User: What surface does this nanobody cover on its target, the ribonuclease P protein component from Blochmannia?

Target: MNRKFLPKRARLLNLNEFIFVFQKPERVKTTGITLFSRSNRLGYPRIGLAISKKYVKYAHERNRIKRHIRETFRTCQHNLLAKDFVLTIRSKEIIYYKNKTLIQELEKLWYHHLC

Starting nanobody: EVQLVESGGGLVQPGGSLRLSCAASGRPVSDYVMAWYRQAPGKGRELVAGIISARKTFYADSVKGRFTISRDNAKNTLYLQMNSLRPEDTAVYYCAAADKKDVLMLLAGDEDWVYWGQGTLVTVSS

Advisor: It covers a largely hydrophobic patch formed by the target's helical residues Leu15, Phe18, Ile19, Phe22 and Gln23, strand residues Phe36 and Ala50, and loop residues Ser52 and Arg90. Numbering is sequential along each chain, without an antibody scheme. All structures and binding effects here are computed estimates that experiments would have to confirm.

User: Is p.Met105Ile/p.Trp113Thr worth pursuing for binding?

Advisor: Yes, it is predicted to bind better and becomes the current lead. In CDR3, Ile105 keeps methionine's contacts with target Ala50 and Ser52, while Thr113 meets target Lys54 and Tyr55, where tryptophan has no stable partner. The nanobody shifts, losing some packing against target Leu15 and Arg90. Neither replacement can take the credit alone.

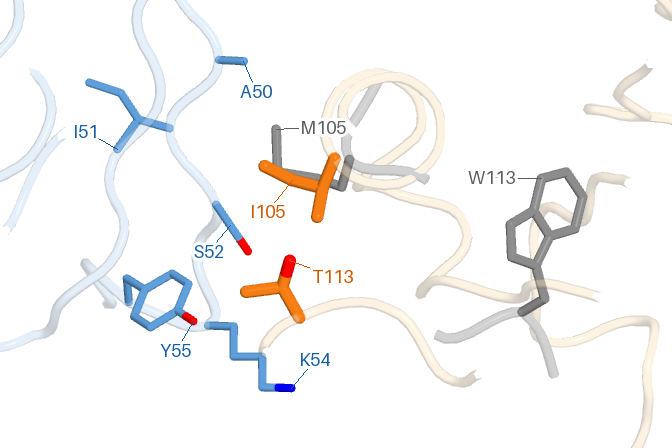
The p.Met105Ile/p.Trp113Thr sites near target Ala50, Ser52, Lys54 and Tyr55, with old side chains gray, new ones orange and target residues blue. Each close-up shows one of several predicted models, with close polar atoms joined by dashes; some don't hold up in repeat predictions, and the text doesn't count them.

User: Is p.Leu107Val worth synthesizing for tighter binding?

Advisor: No, it is expected to bind worse. Leu107 in CDR3 rests against target Ile19 and Phe22. Valine keeps both and adds target Leu15, but binder Ala108 loses target Phe36. The shorter, beta-branched side chain may seat the loop less well.

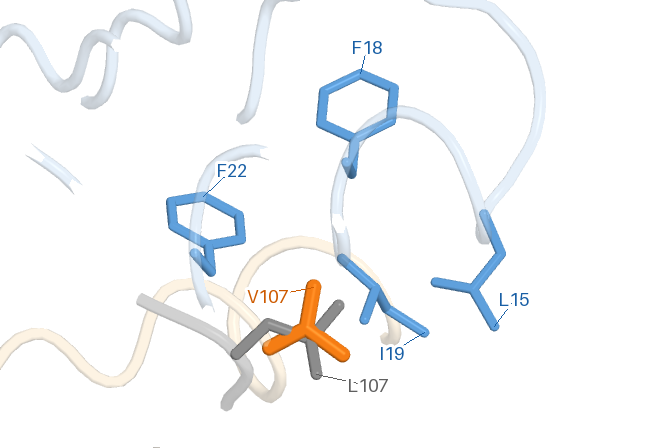
The p.Leu107Val site beside target Leu15, Phe18, Ile19 and Phe22.

User: I'm planning to introduce p.Ala108Pro. What happens to binding?

Advisor: Predicted binding decreases sharply. Ala108 in CDR3 nestles against target Phe22 and Phe36. The proline design cannot be placed reliably, so its contacts are unknown. Proline restricts the backbone and removes an amide hydrogen, which could distort this loop.

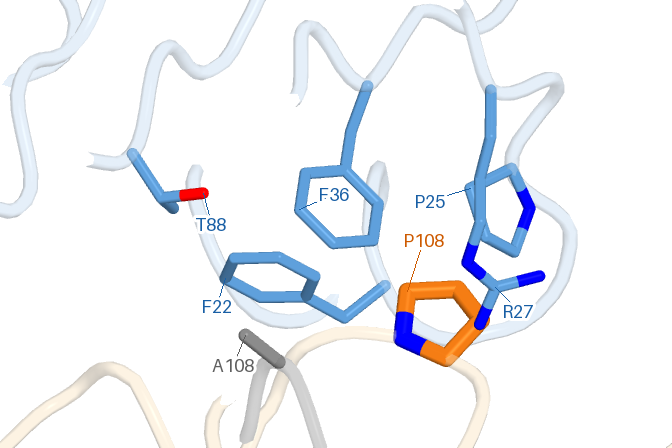
The p.Ala108Pro variant laid onto the current lead's pose, near target Phe22, Phe36 and Thr88.

User: Does p.Asp112Thr favour binding or disfavour it?

Advisor: It favours binding in the predictions, and this design becomes the current lead. Threonine keeps this CDR3 position's backbone hydrogen bond to target Lys54 and adds a hydrogen bond to target Tyr55, so a small, neutral polar group may suit that loop. Elsewhere, binder Leu47 meets target Phe22, and binder Lys56 and Tyr59 form hydrogen bonds to target Asn16 and Gln23, respectively. Binder Leu107 leaves target Ile19.

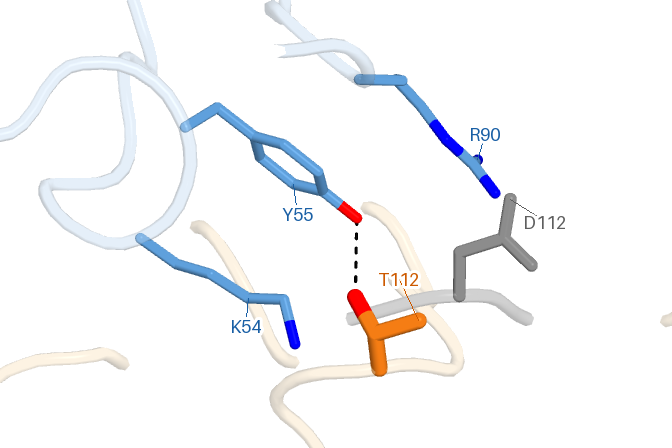
The p.Asp112Thr site with target Lys54, Tyr55 and Arg90.

User: Is p.Ala108Trp worth pursuing?

Advisor: No, its modelled binding is worse. Tryptophan keeps target Phe22 but trades target Phe36 for Thr88, and binder Leu104 loses target Ala50. The space that holds alanine's methyl group probably cannot take a large ring without displacing CDR3.

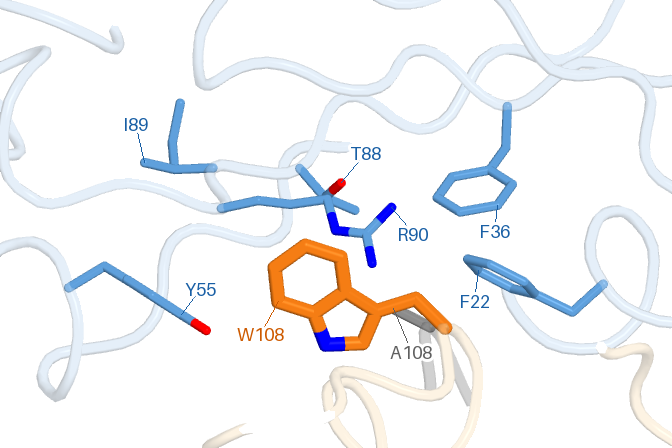
The p.Ala108Trp site among target Phe22, Phe36 and Thr88.

User: Is p.Tyr59Arg worth synthesizing if I want tighter binding?

Advisor: Probably not; predicted binding looks unchanged, so tyrosine stays. Tyr59 in CDR2 has a backbone hydrogen bond to target Gln23, whereas arginine only grazes that residue. The bond appears dispensable.

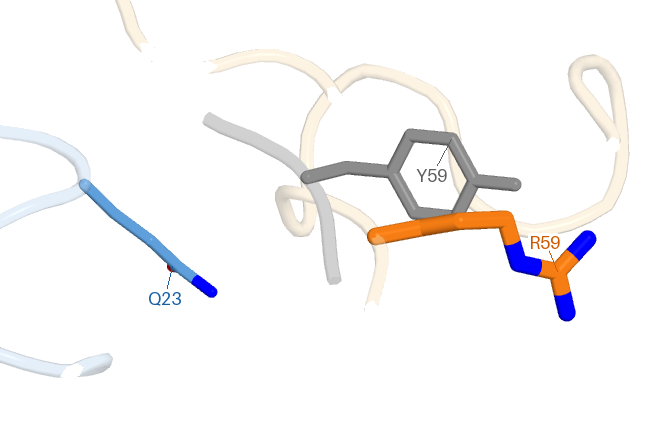
The p.Tyr59Arg site beside target Gln23.

User: What happens if I introduce p.Ile105Met?

Advisor: Computed binding increases greatly, making this the current lead. Isoleucine at this stage touches only target Ser52, while the restored methionine spans target Ala50, Ser52 and Tyr55. Its longer, flexible chain plausibly follows the surface better. Binder Asp99 also gains a salt bridge to target Lys54, binder Asp102 a hydrogen bond to target Ser52, and binder Asp61 packing against target Gln23.

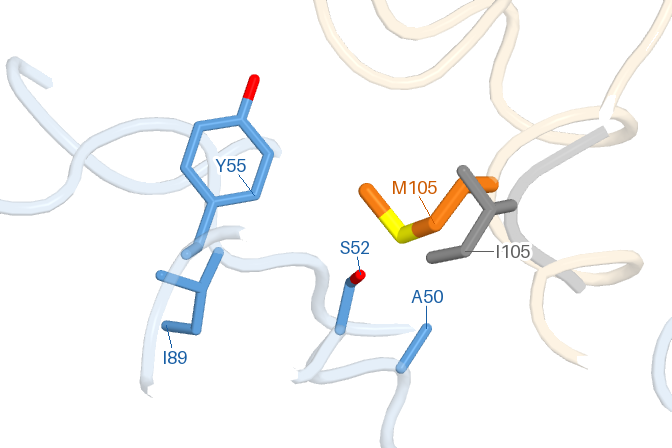
The p.Ile105Met site with target Ala50, Ser52 and Tyr55.

User: Does p.Tyr59Thr/p.Val103Leu favour binding or disfavour it?

Advisor: Neither, the predictions suggest, so neither replacement is kept. Leu103 in CDR3 lies against target Leu15 just as valine does. Thr59 gives up the bond to target Gln23, and binder Lys56 loses target Asn16. Binder Ala60 and Asp61 rearrange around target Gln23, and binder Arg45 gains a backbone hydrogen bond to target Arg27, perhaps balancing the losses.

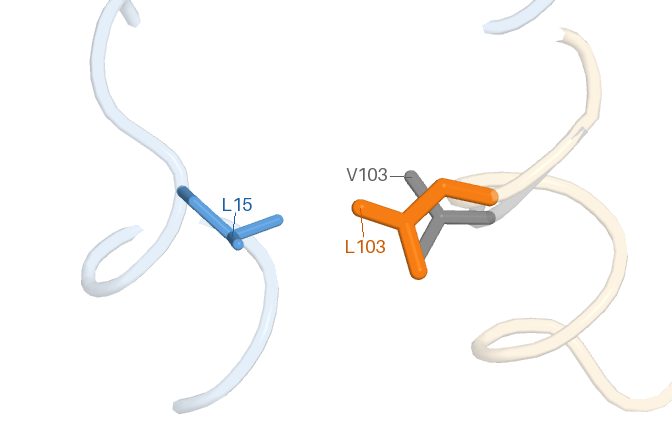
The p.Val103Leu site beside target Leu15.

User: Is p.Leu104Trp worth pursuing for binding?

Advisor: No, it is predicted to bind far worse. Leu104 in CDR3 bridges target Phe18 and Ala50, between helix and strand. Tryptophan keeps both and adds target Leu15, so the contacts alone do not explain the drop. Crowding by the bulky ring is one possibility.

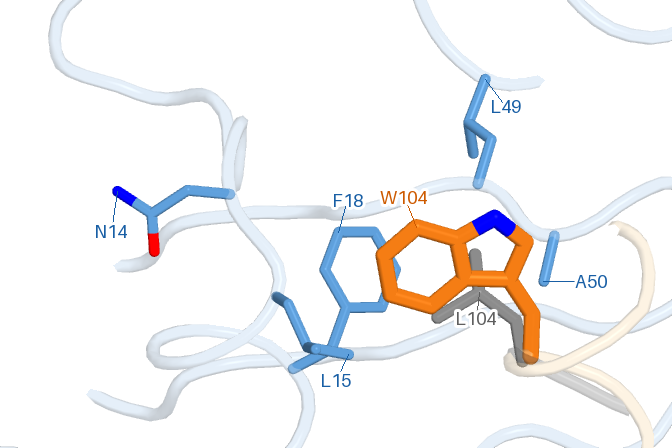
The p.Leu104Trp site among target Leu15, Phe18 and Ala50.

User: Would p.Leu107Ile be worth synthesizing?

Advisor: No, weaker binding is expected. Leucine in the current lead touches just target Phe22, and isoleucine adds target Phe18 and Ile19. However, binder Leu47 loses target Phe22, binder Lys56 loses target Asn16, and the bond between the backbones of binder Asp61 and target Gln23 breaks. Branching nearer the backbone may change how the nanobody sits along the helix.

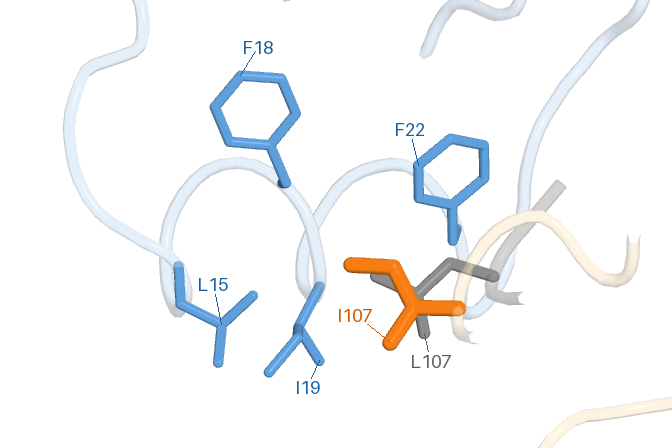
The p.Leu107Ile site facing target Phe18, Ile19 and Phe22.

User: I'm considering p.Met105Leu/p.Leu107Ile. What happens to binding?

Advisor: Modelled binding decreases steeply. Leu105 retains target Ser52 but lacks methionine's reach to target Ala50 and Tyr55. Ile107 again adds target Phe18 and Ile19, with the same losses elsewhere. Since p.Leu107Ile alone costs less, removing methionine probably adds to the damage.

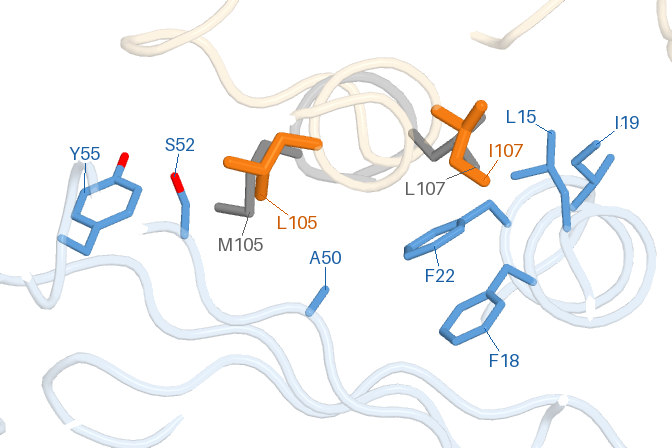
The p.Met105Leu/p.Leu107Ile sites with target Phe18, Ile19, Phe22, Ala50, Ser52 and Tyr55.

User: Does p.Lys56Arg/p.Leu107Val favour binding or disfavour it?

Advisor: It is predicted to disfavour it. In CDR2, Arg56 loses lysine's hydrogen bond to target Asn16 and only brushes target Leu15. Val107 touches target Leu15 and Ile19 as well as Phe22, while binder Leu47 loses that phenylalanine and backbone bonds to target Gln23 disappear. Binder Lys101 also approaches target Lys53, a potentially repulsive pairing.

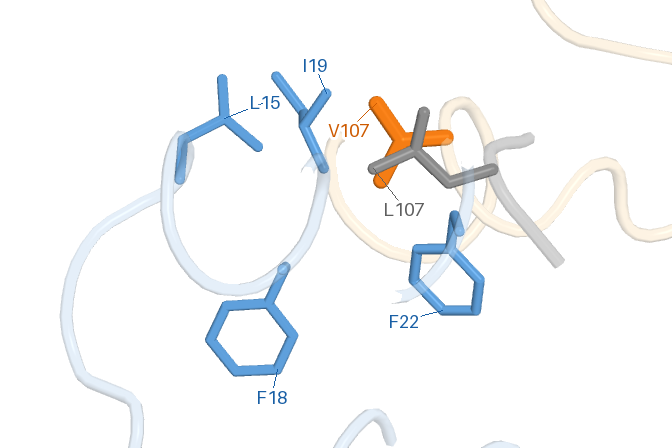
The p.Leu107Val site near target Leu15, Ile19 and Phe22.

User: Is p.Lys56Arg worth pursuing alone?

Advisor: Not for binding, which is computed to be about the same, so lysine stays. Arginine, also long and positively charged, preserves the hydrogen bond to target Asn16 and leans on target Leu15. This points to Val107 as the likely liability in the preceding pair.

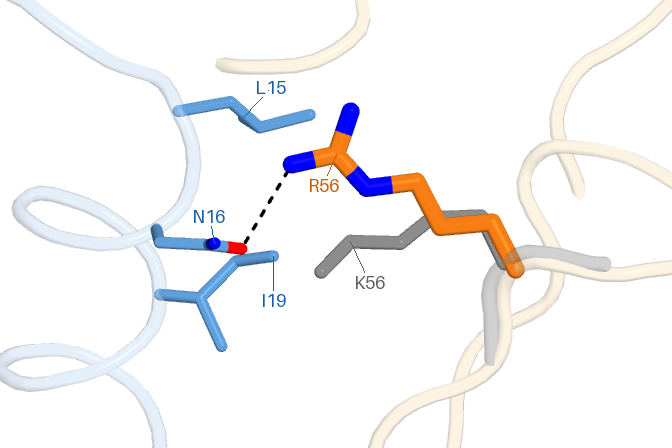
The p.Lys56Arg site with target Leu15, Asn16 and Ile19.

User: Is p.Tyr59Gln worth synthesizing for tighter binding?

Advisor: Probably not; predicted binding hardly moves, and the current lead stands. Glutamine has no lasting target contact in place of tyrosine's bond to target Gln23. Binder Asp61 alters its hold on that residue, binder Lys56 loses target Asn16, and binder Leu107 gains target Ile19. The side chain at binder position 59 seems to matter little.

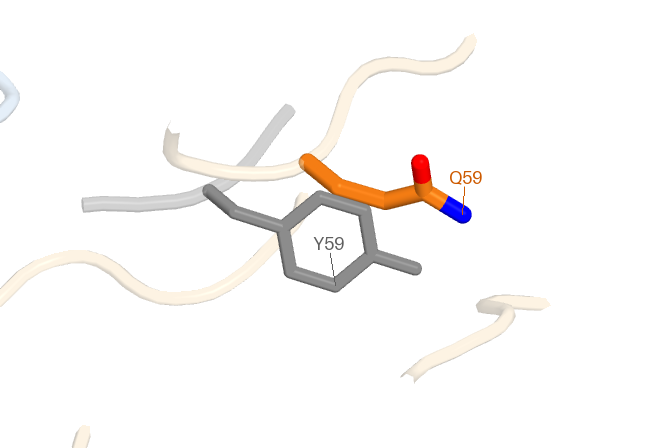
The p.Tyr59Gln site, with no target residue near enough to be drawn.

User: Suppose I introduce p.Phe58Trp/p.Leu107Phe. What happens to binding?

Advisor: It is expected to decrease. Trp58 in CDR2 keeps target Ile19 and adds Gln23, while Phe107 spreads from target Phe22 onto Leu15 and Ile19. Binder Leu47, Lys56 and Tyr59 lose their links to the helix. The larger rings may push neighbouring residues out of place, though their separate effects are unknown.

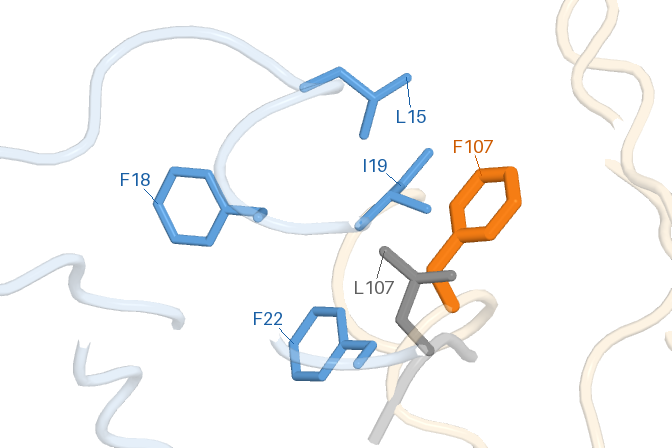
The p.Leu107Phe site against target Leu15, Ile19 and Phe22.

User: Does p.Ile52Val favour binding or disfavour it?

Advisor: Neither, as modelled, so isoleucine stays. Both side chains at this CDR2 position rest on target Leu15, suggesting that isoleucine's extra carbon contributes little.

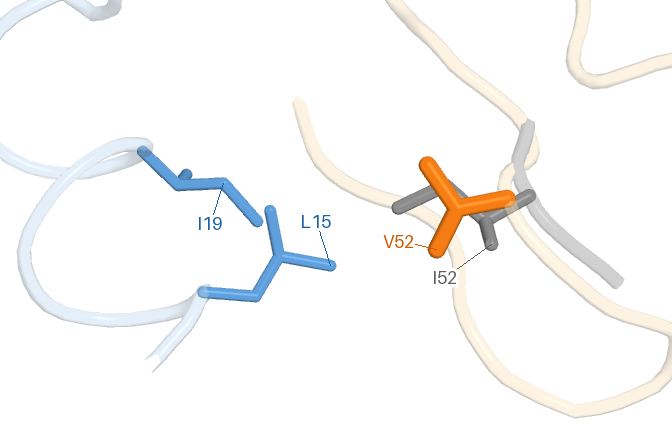
The p.Ile52Val site near target Leu15 and Ile19.

User: Which design comes out best overall?

Advisor: The one carrying p.Asp112Thr/p.Trp113Thr, with its original Met105 restored. It is predicted to bind far better than the starting nanobody, and its interface is modelled with confidence.

Final nanobody: EVQLVESGGGLVQPGGSLRLSCAASGRPVSDYVMAWYRQAPGKGRELVAGIISARKTFYADSVKGRFTISRDNAKNTLYLQMNSLRPEDTAVYYCAAADKKDVLMLLAGDETTVYWGQGTLVTVSS

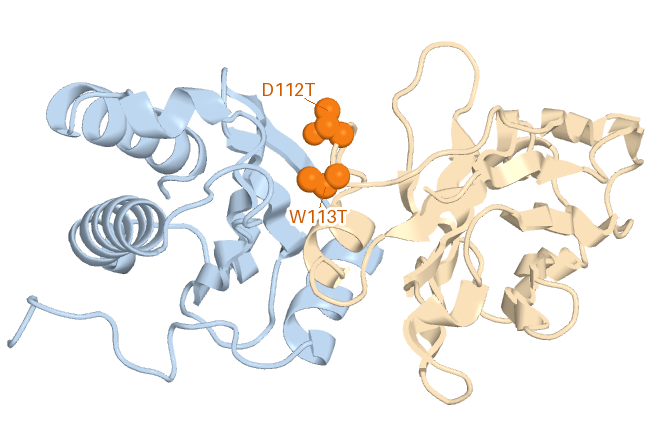
The whole final complex, with the target pale blue, the binder pale orange and the p.Asp112Thr/p.Trp113Thr side chains as orange spheres.

User: What does this target want from a binder?

Advisor: The predictions favour a closely fitted hydrophobic CDR3: Leu104 against target Phe18 and Ala50, flexible Met105 across target Ala50, Ser52 and Tyr55, Leu107 on target Phe22, and small Ala108 against target Phe22 and Phe36.

Beside that core, they favour polar partners for the target's Lys54 and Tyr55. Binder Asp99 and Asp102 pair with the lysine, binder Asp110 and Thr112 hydrogen-bond to the tyrosine, and binder Thr113 lies against both. CDR2 and the framework cover the helix, with binder Asp61 also forming a salt bridge to target Arg38. Conservative replacements at binder positions 52, 56 and 103, and varied ones at 59, appear tolerated without benefit.

The predictions argue against tryptophan at binder position 104 or 108, proline at 108, branched side chains at 105, and valine, isoleucine or probably phenylalanine at 107. Several of these touch more of the target yet fare worse, so an added contact is best judged by how the rest of the interface fits around it.